Designing a nanobody against bacterial 7,8-dihydroneopterin aldolase

A helical surface that mixes leucine and valine with charged and hydroxyl-bearing side chains poses a double problem. A binder must cover the nonpolar carbon while giving each polar group either a partner or access to water. The site considered here, on the bacterial folate-synthesis enzyme 7,8-dihydroneopterin aldolase, is such a surface.

Target sequence: MGTIGIKDLKITCIIGIYPAERTTTQTLLLDIEIDYPFSTAVMSEDITQTIDYAKVAEQLTELAVTGRYQLIETLAEHAAQLLFKTYPHIQRLRLDIKKPNALPAATYPYVRLERFPHSY

Starting nanobody: QVQLQESGGGSVQAGGSLKLSCAASGRPFRLSTMGWFRQAPGQDREFVATIFSNGVAFYADSVKGRFTISRDNAKNTGYLQMNSLKPEDTAVYYCAALFRDSSGRLVRPQYWGQGTQVTVSS

Predicted starting complex, target first:
């Protein structure tokens, strides 16, 4: 079992419930950790058995941009569903969505979820 | 330039059905995601549905079980089958799409159609 990850993936999108947030984009920071079996891919150097973090980043960007979400919780849940449907080998996903500047007295509020194949 | 053209709107009685189409034209881009939004007078555009190139789809709770999004990648066209229509579904429906260029990179920003009116009378 191995982990691939992305730290501070920047996604510029519409997110939030306030009127100004519905018309002006904000930058979210995402942390992603994906656990899946490395053994088959490492043994054969078969890229079809790996999860490509560049494609994960692009897929999450597509989701956030097209979805224009109000709640970061909703984006997080849809991101997990998208990744598990796209990559059936995932054994564990941890996802943080950080919303800088959403809380003036803090660096950021955030949402964290953890999902497994049996969560779906 | 890439252009998105919606069609299939119109007037229907409550309980009826309509099928919207969104055809992409312009440069030979590959469709990445396609989605539908709607806007009633005086309101912001509201998410309805989206579909990814791998067929994964998401729906707003208000339309789940009634609407079905689909796509034909060869034609760069998306569809929204709307069943069991309600007066609350009355809105201008906009298609929105992300594309990839010939090298596979996402083209930003997201493209928008000009909208098609759907009117559901009681």
């Amino acid at each position: 079992m191995g982990t691939i990850g992305i730290k501070d993936l920047k996604i510029t999108c519409i997110i939030g419930i306030y009127p100004a947030e519905r018309t002006t984009t904000q930058t979210l920071l995402l942390d992603i950790e994906i656990d899946y079996p490395f053994s088959t891919a490492v043994m054969s150097e078969d890229i079809t058995q790996t999860i490509d973090y560049a494609k994960v980043a692009e897929q999450l960007t597509e989701l956030a941009v097209t979805g224009r979400y109000q709640l970061i919780e909703t984006l997080a849940e849809h991101a997990a569903q998208l990744l598990f449907k796209t990559y059936p080998h995932i054994q564990r996903l941890r996802l943080d969505i950080k919303k800088p500047n959403a809380l003036p007295a803090a660096t950021y509020p955030y949402v964290r979820l953890e999902r497994f194949p049996h969560s779906y | 330039q890439v252009q998105l053209q919606e069609s299939g709107g119109g007037s229907v009685q409550a309980g009826g059905s309509l099928k919207l189409s969104c055809a992409a034209s312009g440069r030979p881009f590959r469709l990445s995601t396609m989605g539908w939004f709607r806007q009633a007078p005086g309101q912001d555009r509201e998410f309805v549905a989206t579909i990814f190139s791998n067929g994964v789809a998401f729906y707003a709770d208000s339309v789940k079980g009634r609407f079905t999004i689909s796509r034909d990648n060869a034609k760069n066209t998306g569809y929204l089958q709307m069943n069991s229509l309600k007066p609350e579904d009355t809105a201008v429906y906009y298609c929105a799409a992300l594309f990839r260029d010939s090298s596979g990179r996402l083209v930003r920003p997201q493209y928008w159609g000009q909208g098609t009116q759907v009117t559901v009378s009681s």

Residues are numbered sequentially along each chain, not by an antibody scheme. All structures and outcomes here are model predictions, untested by experiment.

Initially, the nanobody's CDR2 loop sets Phe52, Val56 and Phe58 against the patch around target Leu63 and Leu82, while its Asn54 hydrogen-bonds to target Thr86. In CDR1, Ser32 hydrogen-bonds to target Glu62 and Thr33 rests on target Thr66. CDR3 contributes Leu98, Arg100 and Leu106 around target Glu62, and framework residues Phe37 and Trp112 lie against target Arg68. Each variant changes the incumbent, the best nanobody so far, and is compared with it.

1. With arginine in place of Leu98 and leucine in place of Gln110, both in CDR3, computed binding goes down sharply. Leu98 lies against target Glu62, Val65 and Thr66, whereas Gln110 only grazes the site. The variant has no reliable pose, so its contacts are unknown, but a charge may be costly beside the nonpolar valine. The starting design remains the incumbent.

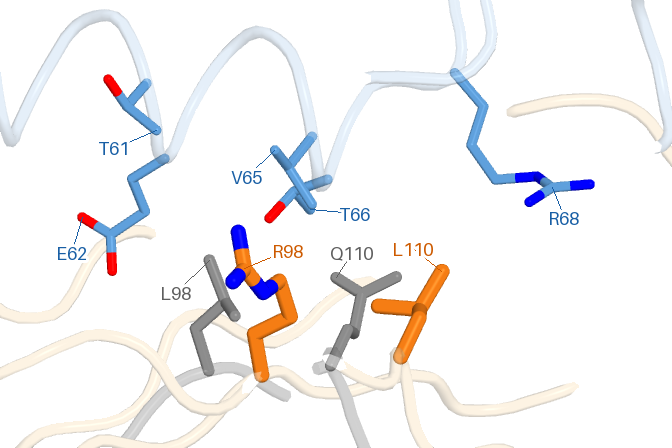
Arginine in place of Leu98 and leucine in place of Gln110, with old side chains gray, new ones orange, and target Thr61, Glu62, Val65, Thr66 and Arg68 blue. These views use one predicted model apiece and draw its polar contacts as dashes; the text follows the consensus of the predictions, so the two can differ.

2. With valine in place of Phe99 and glutamate in place of Pro109, both in CDR3, the modelled interaction gets stronger. Neither position makes a lasting contact with the target before or after, so the contacts do not explain the gain. Both changes are carried forward.

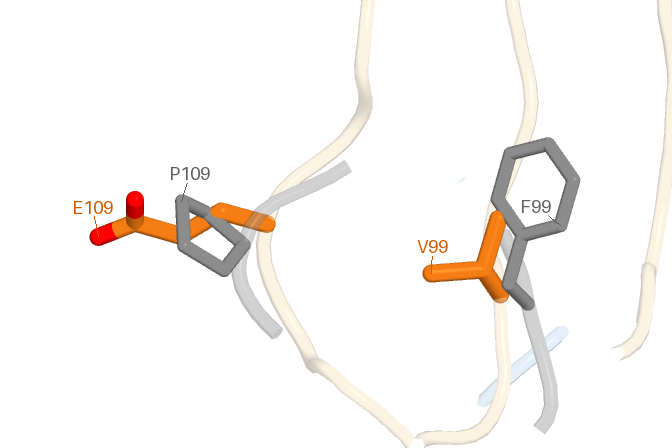
Valine in place of Phe99 and glutamate in place of Pro109, with no target residue near enough to draw.

3. Glutamine in place of Asn54 in CDR2 and tryptophan in place of Arg100 in CDR3 make the modelled interaction much weaker. Glutamine loses the hydrogen bond to target Thr86. Tryptophan lies against target Glu58 and Glu62 and hydrogen-bonds to the latter, but cannot reproduce arginine's salt bridges to them. These losses plausibly outweigh a new hydrogen bond from binder Thr33 to target Thr66. Neither change is kept.

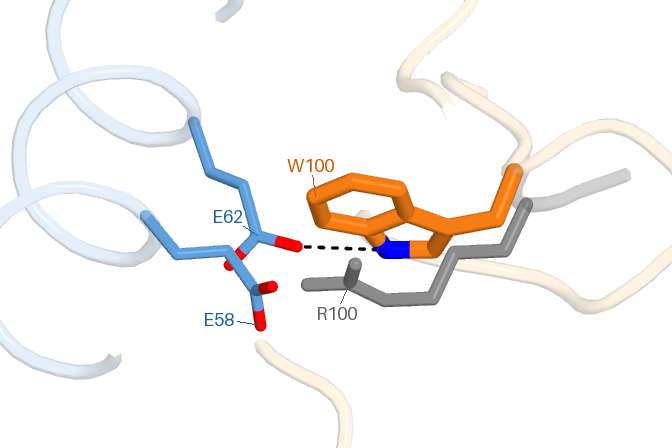
Tryptophan in place of Arg100, beside target Glu58 and Glu62.

4. This variant has tyrosine in place of Phe58 in CDR2 and glycine in place of Arg108 in CDR3, and computed binding drops steeply. Phe58 sits among target Leu63, His78, Gln81 and Leu82, while Arg108 is peripheral. No dependable pose emerges. The added hydroxyl may fit poorly, or glycine may loosen the loop. The incumbent stands.

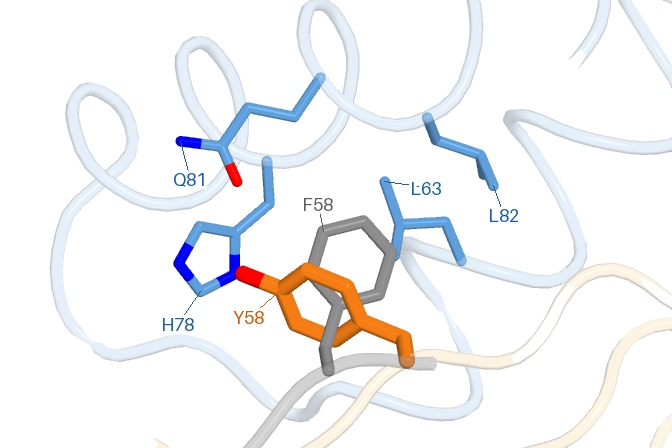
Tyrosine in place of Phe58, among target Leu63, His78, Gln81 and Leu82.

5. With proline in place of Phe58 and asparagine in place of Leu98, the modelled interaction gets far weaker. The variant cannot be placed with confidence and is discarded. It probably suffers from losing nonpolar cover, whether the aromatic ring over target Leu63 and Leu82, the leucine over target Val65, or both.

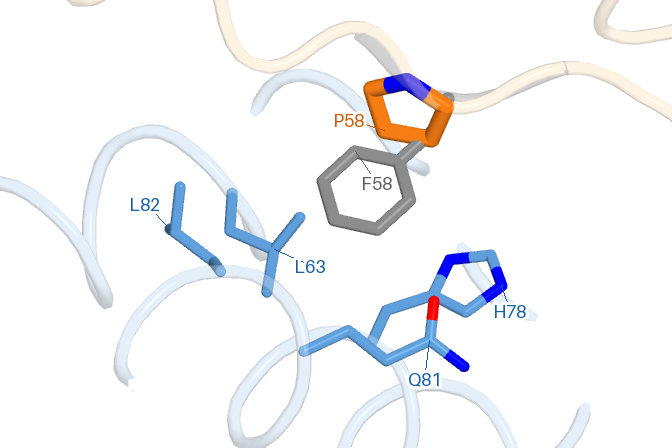
Proline in place of Phe58, overlaid on the incumbent's pose near target Leu63, His78, Gln81 and Leu82.

6. Tryptophan in place of Phe52 and glutamate in place of Ala57, both in CDR2, send computed binding far down. Phe52 fits against target Glu62, Leu63 and Leu82, where the larger indole may lack room. Ala57 brushes target Lys85, which glutamate could in principle pair with, but no trustworthy pose supports that. Both changes are dropped.

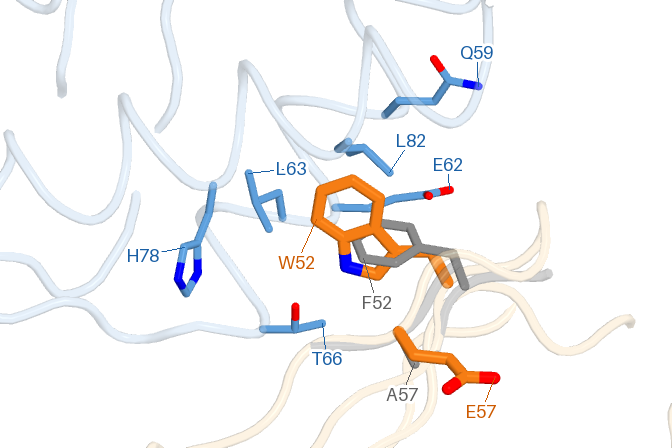
Tryptophan in place of Phe52 and glutamate in place of Ala57, overlaid on the incumbent's pose near target Glu62, Leu63, His78 and Leu82.

7. Here CDR1 has histidine in place of Thr33, and CDR3 has arginine in place of Leu98 and lysine in place of Arg100. The modelled interaction weakens greatly. All three original residues touch target Glu62, and the variant's position is uncertain. Extra positive charge might seem to suit a glutamate, but the bulkier residues at 33 and 98 may crowd the helix. The incumbent is retained.

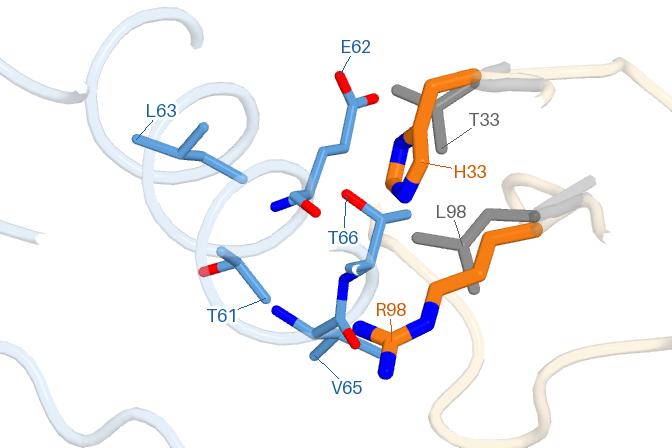
Arginine in place of Leu98 and histidine in place of Thr33, overlaid on the incumbent's pose near target Glu62, Val65 and Thr66.

8. With glycine in place of Phe52 and valine in place of Phe58, computed binding goes down heavily. Both CDR2 rings cover target Leu63 and Leu82, and such small replacements probably leave that patch exposed. The variant has no credible pose and is set aside.

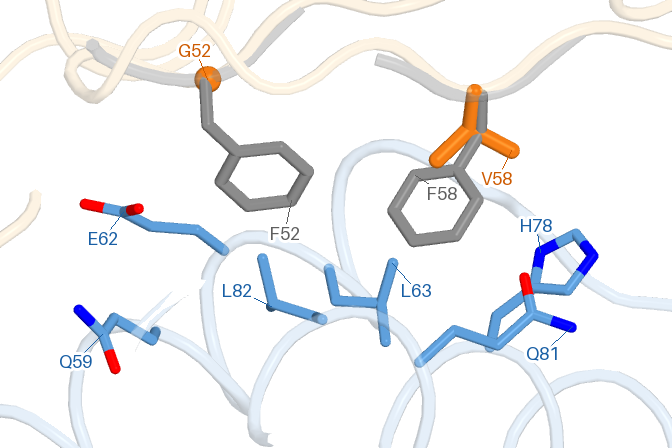
Valine in place of Phe58 and glycine in place of Phe52, overlaid on the incumbent's pose near target Glu62, Leu63, His78 and Leu82.

9. With leucine in place of Phe52 and lysine in place of Arg100, computed binding goes up. Leucine keeps the contact with target Leu63 and Leu82 but leaves Glu62, and lysine retains only the salt bridge to target Glu58. Binder Thr33 gains a hydrogen bond to target Thr66, binder Thr50 settles against the same residue, and binder Ser53 gains a backbone hydrogen bond to target Glu62. Binder Leu98 loses touch with both of those target residues. The smaller leucine may let the loops seat better, though its effect is not isolated. This variant becomes the incumbent.

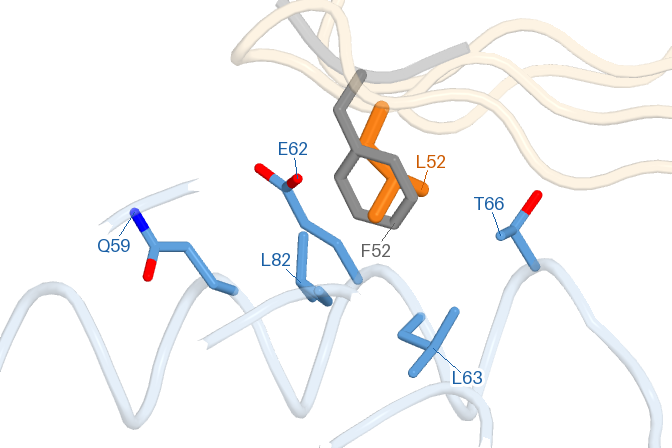
Leucine in place of Phe52, beside target Gln59, Glu62, Leu63, Thr66 and Leu82.

10. Threonine in place of Ser32 and isoleucine in place of Thr33, both in CDR1, leave the modelled interaction much weaker. The new side chains still touch the helix, but the hydrogen bonds from position 32 to target Glu62 and from position 33 to target Thr66 disappear. Binder Ser53 also stops bonding to Glu62, and binder Leu52 leaves target Leu63. Although binder Leu98 regains Glu62, mere contact seems a poor substitute for polar pairing. The changes are rejected.

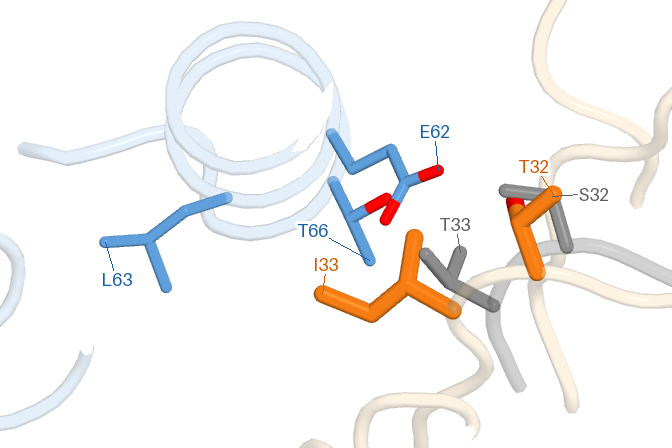
Isoleucine in place of Thr33 and threonine in place of Ser32, beside target Glu62, Leu63 and Thr66.

11. This variant carries alanine in place of Val56, proline in place of Leu98 and lysine in place of Leu106, and computed binding falls sharply. In the incumbent, Val56 meets target Leu82 and Lys85, Leu98 meets target Val65, and Leu106 meets target Thr61 and Glu62. With no reliable new pose, lost nonpolar contact and a proline-distorted CDR3 are only possible causes. None of the changes is kept.

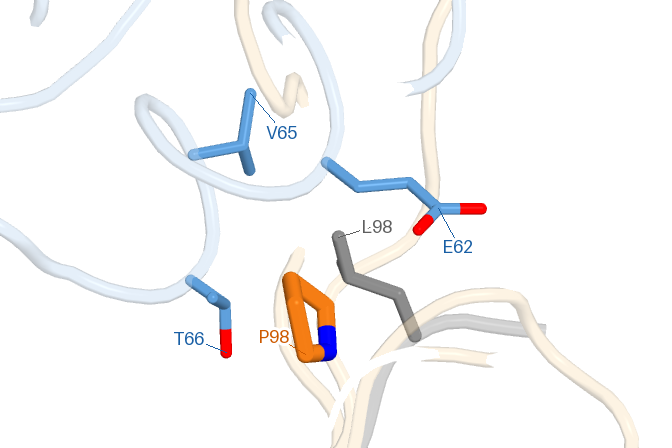
Proline in place of Leu98, overlaid on the incumbent's pose near target Glu62, Val65 and Thr66.

12. With proline in place of Phe58 and tyrosine in place of Leu106, the modelled interaction gets far weaker. The pose is unresolved. Proline is unlikely to fill the ring's space by target His78 and Leu82, and tyrosine may be too large beside target Thr61 and Glu62. The incumbent stays.

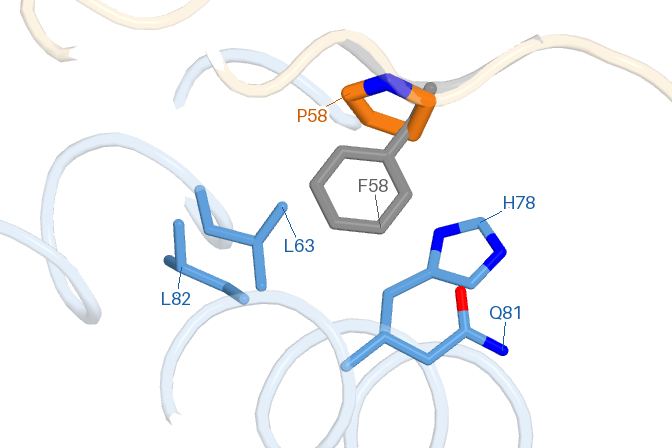
Proline in place of Phe58, superposed on the incumbent's pose beside target Leu63, His78, Gln81 and Leu82.

13. Valine in place of Met34 in CDR1, with arginine in place of Lys100 and leucine in place of Arg108 in CDR3, makes the modelled interaction stronger. The restored arginine bridges target Glu58 and Glu62, where lysine reaches only Glu58. Val34 now skims target Thr66, and Leu108 touches target Thr61 more lightly than its predecessor. Binder Gln110 gains a hydrogen bond to target Arg68, while binder Thr50 and Leu106 lose contact with target Thr66 and Thr61, respectively. Arginine's broad guanidinium group plausibly suits the paired glutamates, but any of the three changes may contribute, and all are carried forward.

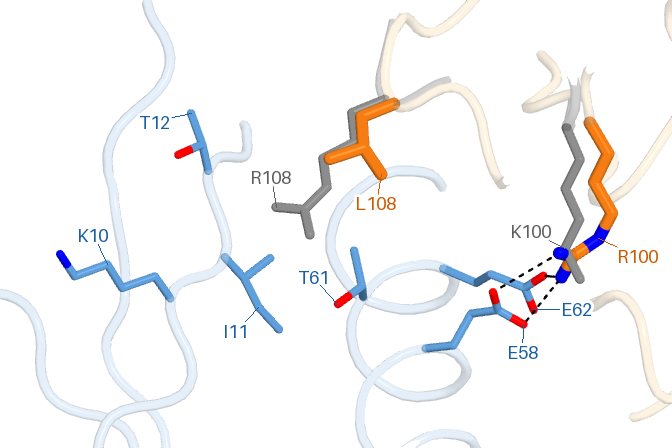
Leucine in place of Arg108 and arginine in place of Lys100, near target Lys10, Glu58, Thr61 and Glu62.

14. With tyrosine in place of Phe58 and tryptophan in place of Leu108, computed binding goes down steeply. The variant lacks a dependable pose and is dropped. Tyrosine has now fared badly with two different partners, suggesting that its hydroxyl is unwelcome near target Leu63 and Leu82. Both variants also alter binder position 108, however, so the cause remains open.

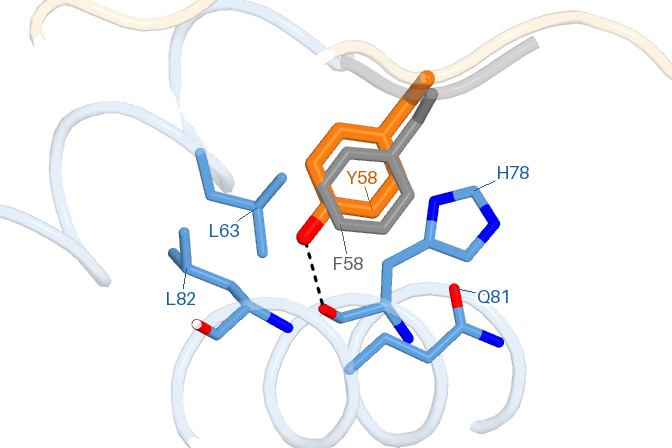
Tyrosine in place of Phe58, beside target Leu63, His78, Gln81 and Leu82.

15. Methionine in place of Val56 and asparagine in place of Phe58 weaken the modelled interaction greatly. Both original CDR2 residues rest on target Leu82, and the variant cannot be positioned reliably. A small polar amide is probably poor cover for leucine, and methionine may not fit where valine does. The incumbent is unchanged.

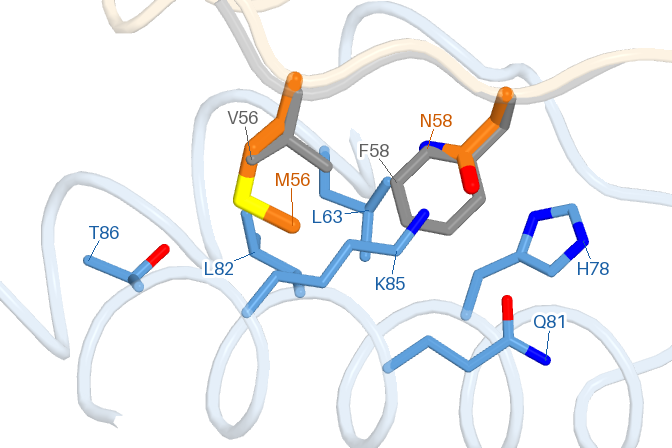
Asparagine in place of Phe58 and methionine in place of Val56, overlaid on the incumbent's pose near target Leu63, His78, Leu82 and Lys85.

16. With threonine in place of Asn54, glutamine in place of Phe58 and lysine in place of Arg100, computed binding falls far below the incumbent's. The changes put at risk, respectively, the hydrogen bond to target Thr86, the cover over the target's leucines and the salt bridge to target Glu62. The pose is too uncertain to show which is lost, and the variant is discarded.

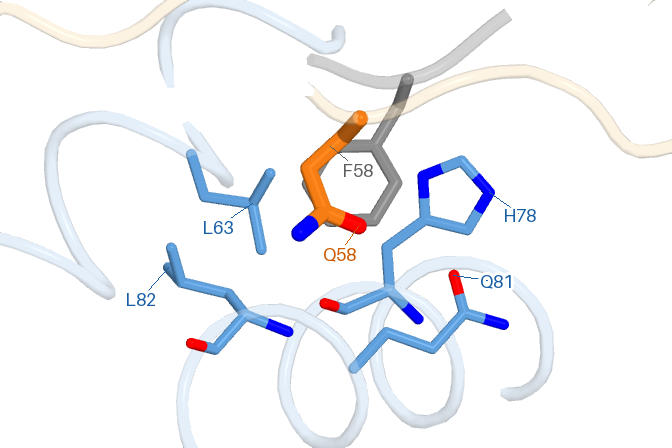
Glutamine in place of Phe58, beside target Leu63, His78, Gln81 and Leu82.

17. Glycine in place of Val34 and phenylalanine in place of Gly35 in CDR1, with tyrosine in place of Leu108 in CDR3, make the modelled interaction much weaker. The original residues only graze the target and no firm pose emerges, so contacts explain little. The CDR1 changes may disturb the nanobody's own packing. The incumbent holds.

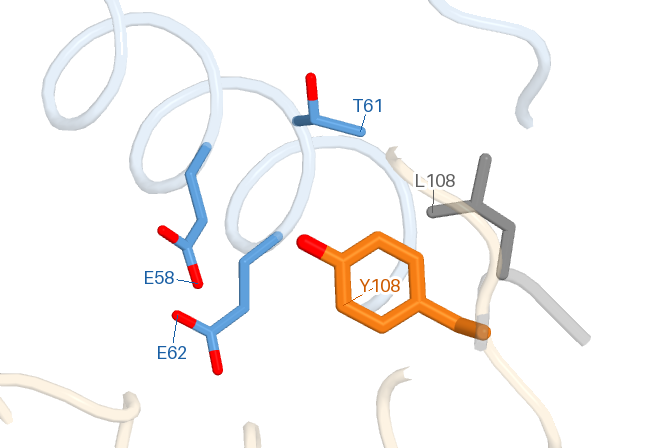
Tyrosine in place of Leu108, near target Glu58, Thr61 and Glu62.

The best design overall is variant 13, with a confidently predicted interface and computed binding far above that of the start. It differs from the start in having Val34, Leu52, Val99, Leu108 and Glu109.

Final nanobody: QVQLQESGGGSVQAGGSLKLSCAASGRPFRLSTVGWFRQAPGQDREFVATILSNGVAFYADSVKGRFTISRDNAKNTGYLQMNSLKPEDTAVYYCAALVRDSSGRLVLEQYWGQGTQVTVSS

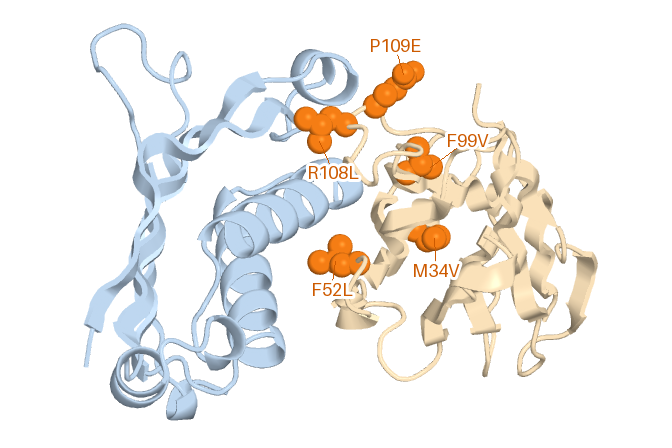
The final complex, with the target pale blue, the nanobody pale orange and the side chains that differ from the start as orange spheres.

The predictions favor a binder that covers target Leu63 and Leu82 with nonpolar side chains: phenylalanine at 58, leucine at 52 and valine at 56. Along the neighboring surface, they favor leucines at binder positions 98 and 106, small hydroxyl-bearing residues at 32, 33 and 53 to bond with target Glu62 and Thr66, and a cation at 100, where arginine reaches both target Glu58 and Glu62. At the edges, binder Asn54 pairs with target Thr86, and binder Phe37, Gln110 and Trp112 meet target Arg68. Because changes always come in groups, the cautions are inferences: avoid replacing Phe58, even with tyrosine, putting polar residues or proline at 98, making 52 very large or very small, removing the charge at 100, or trading the CDR1 hydrogen bonds for bulk.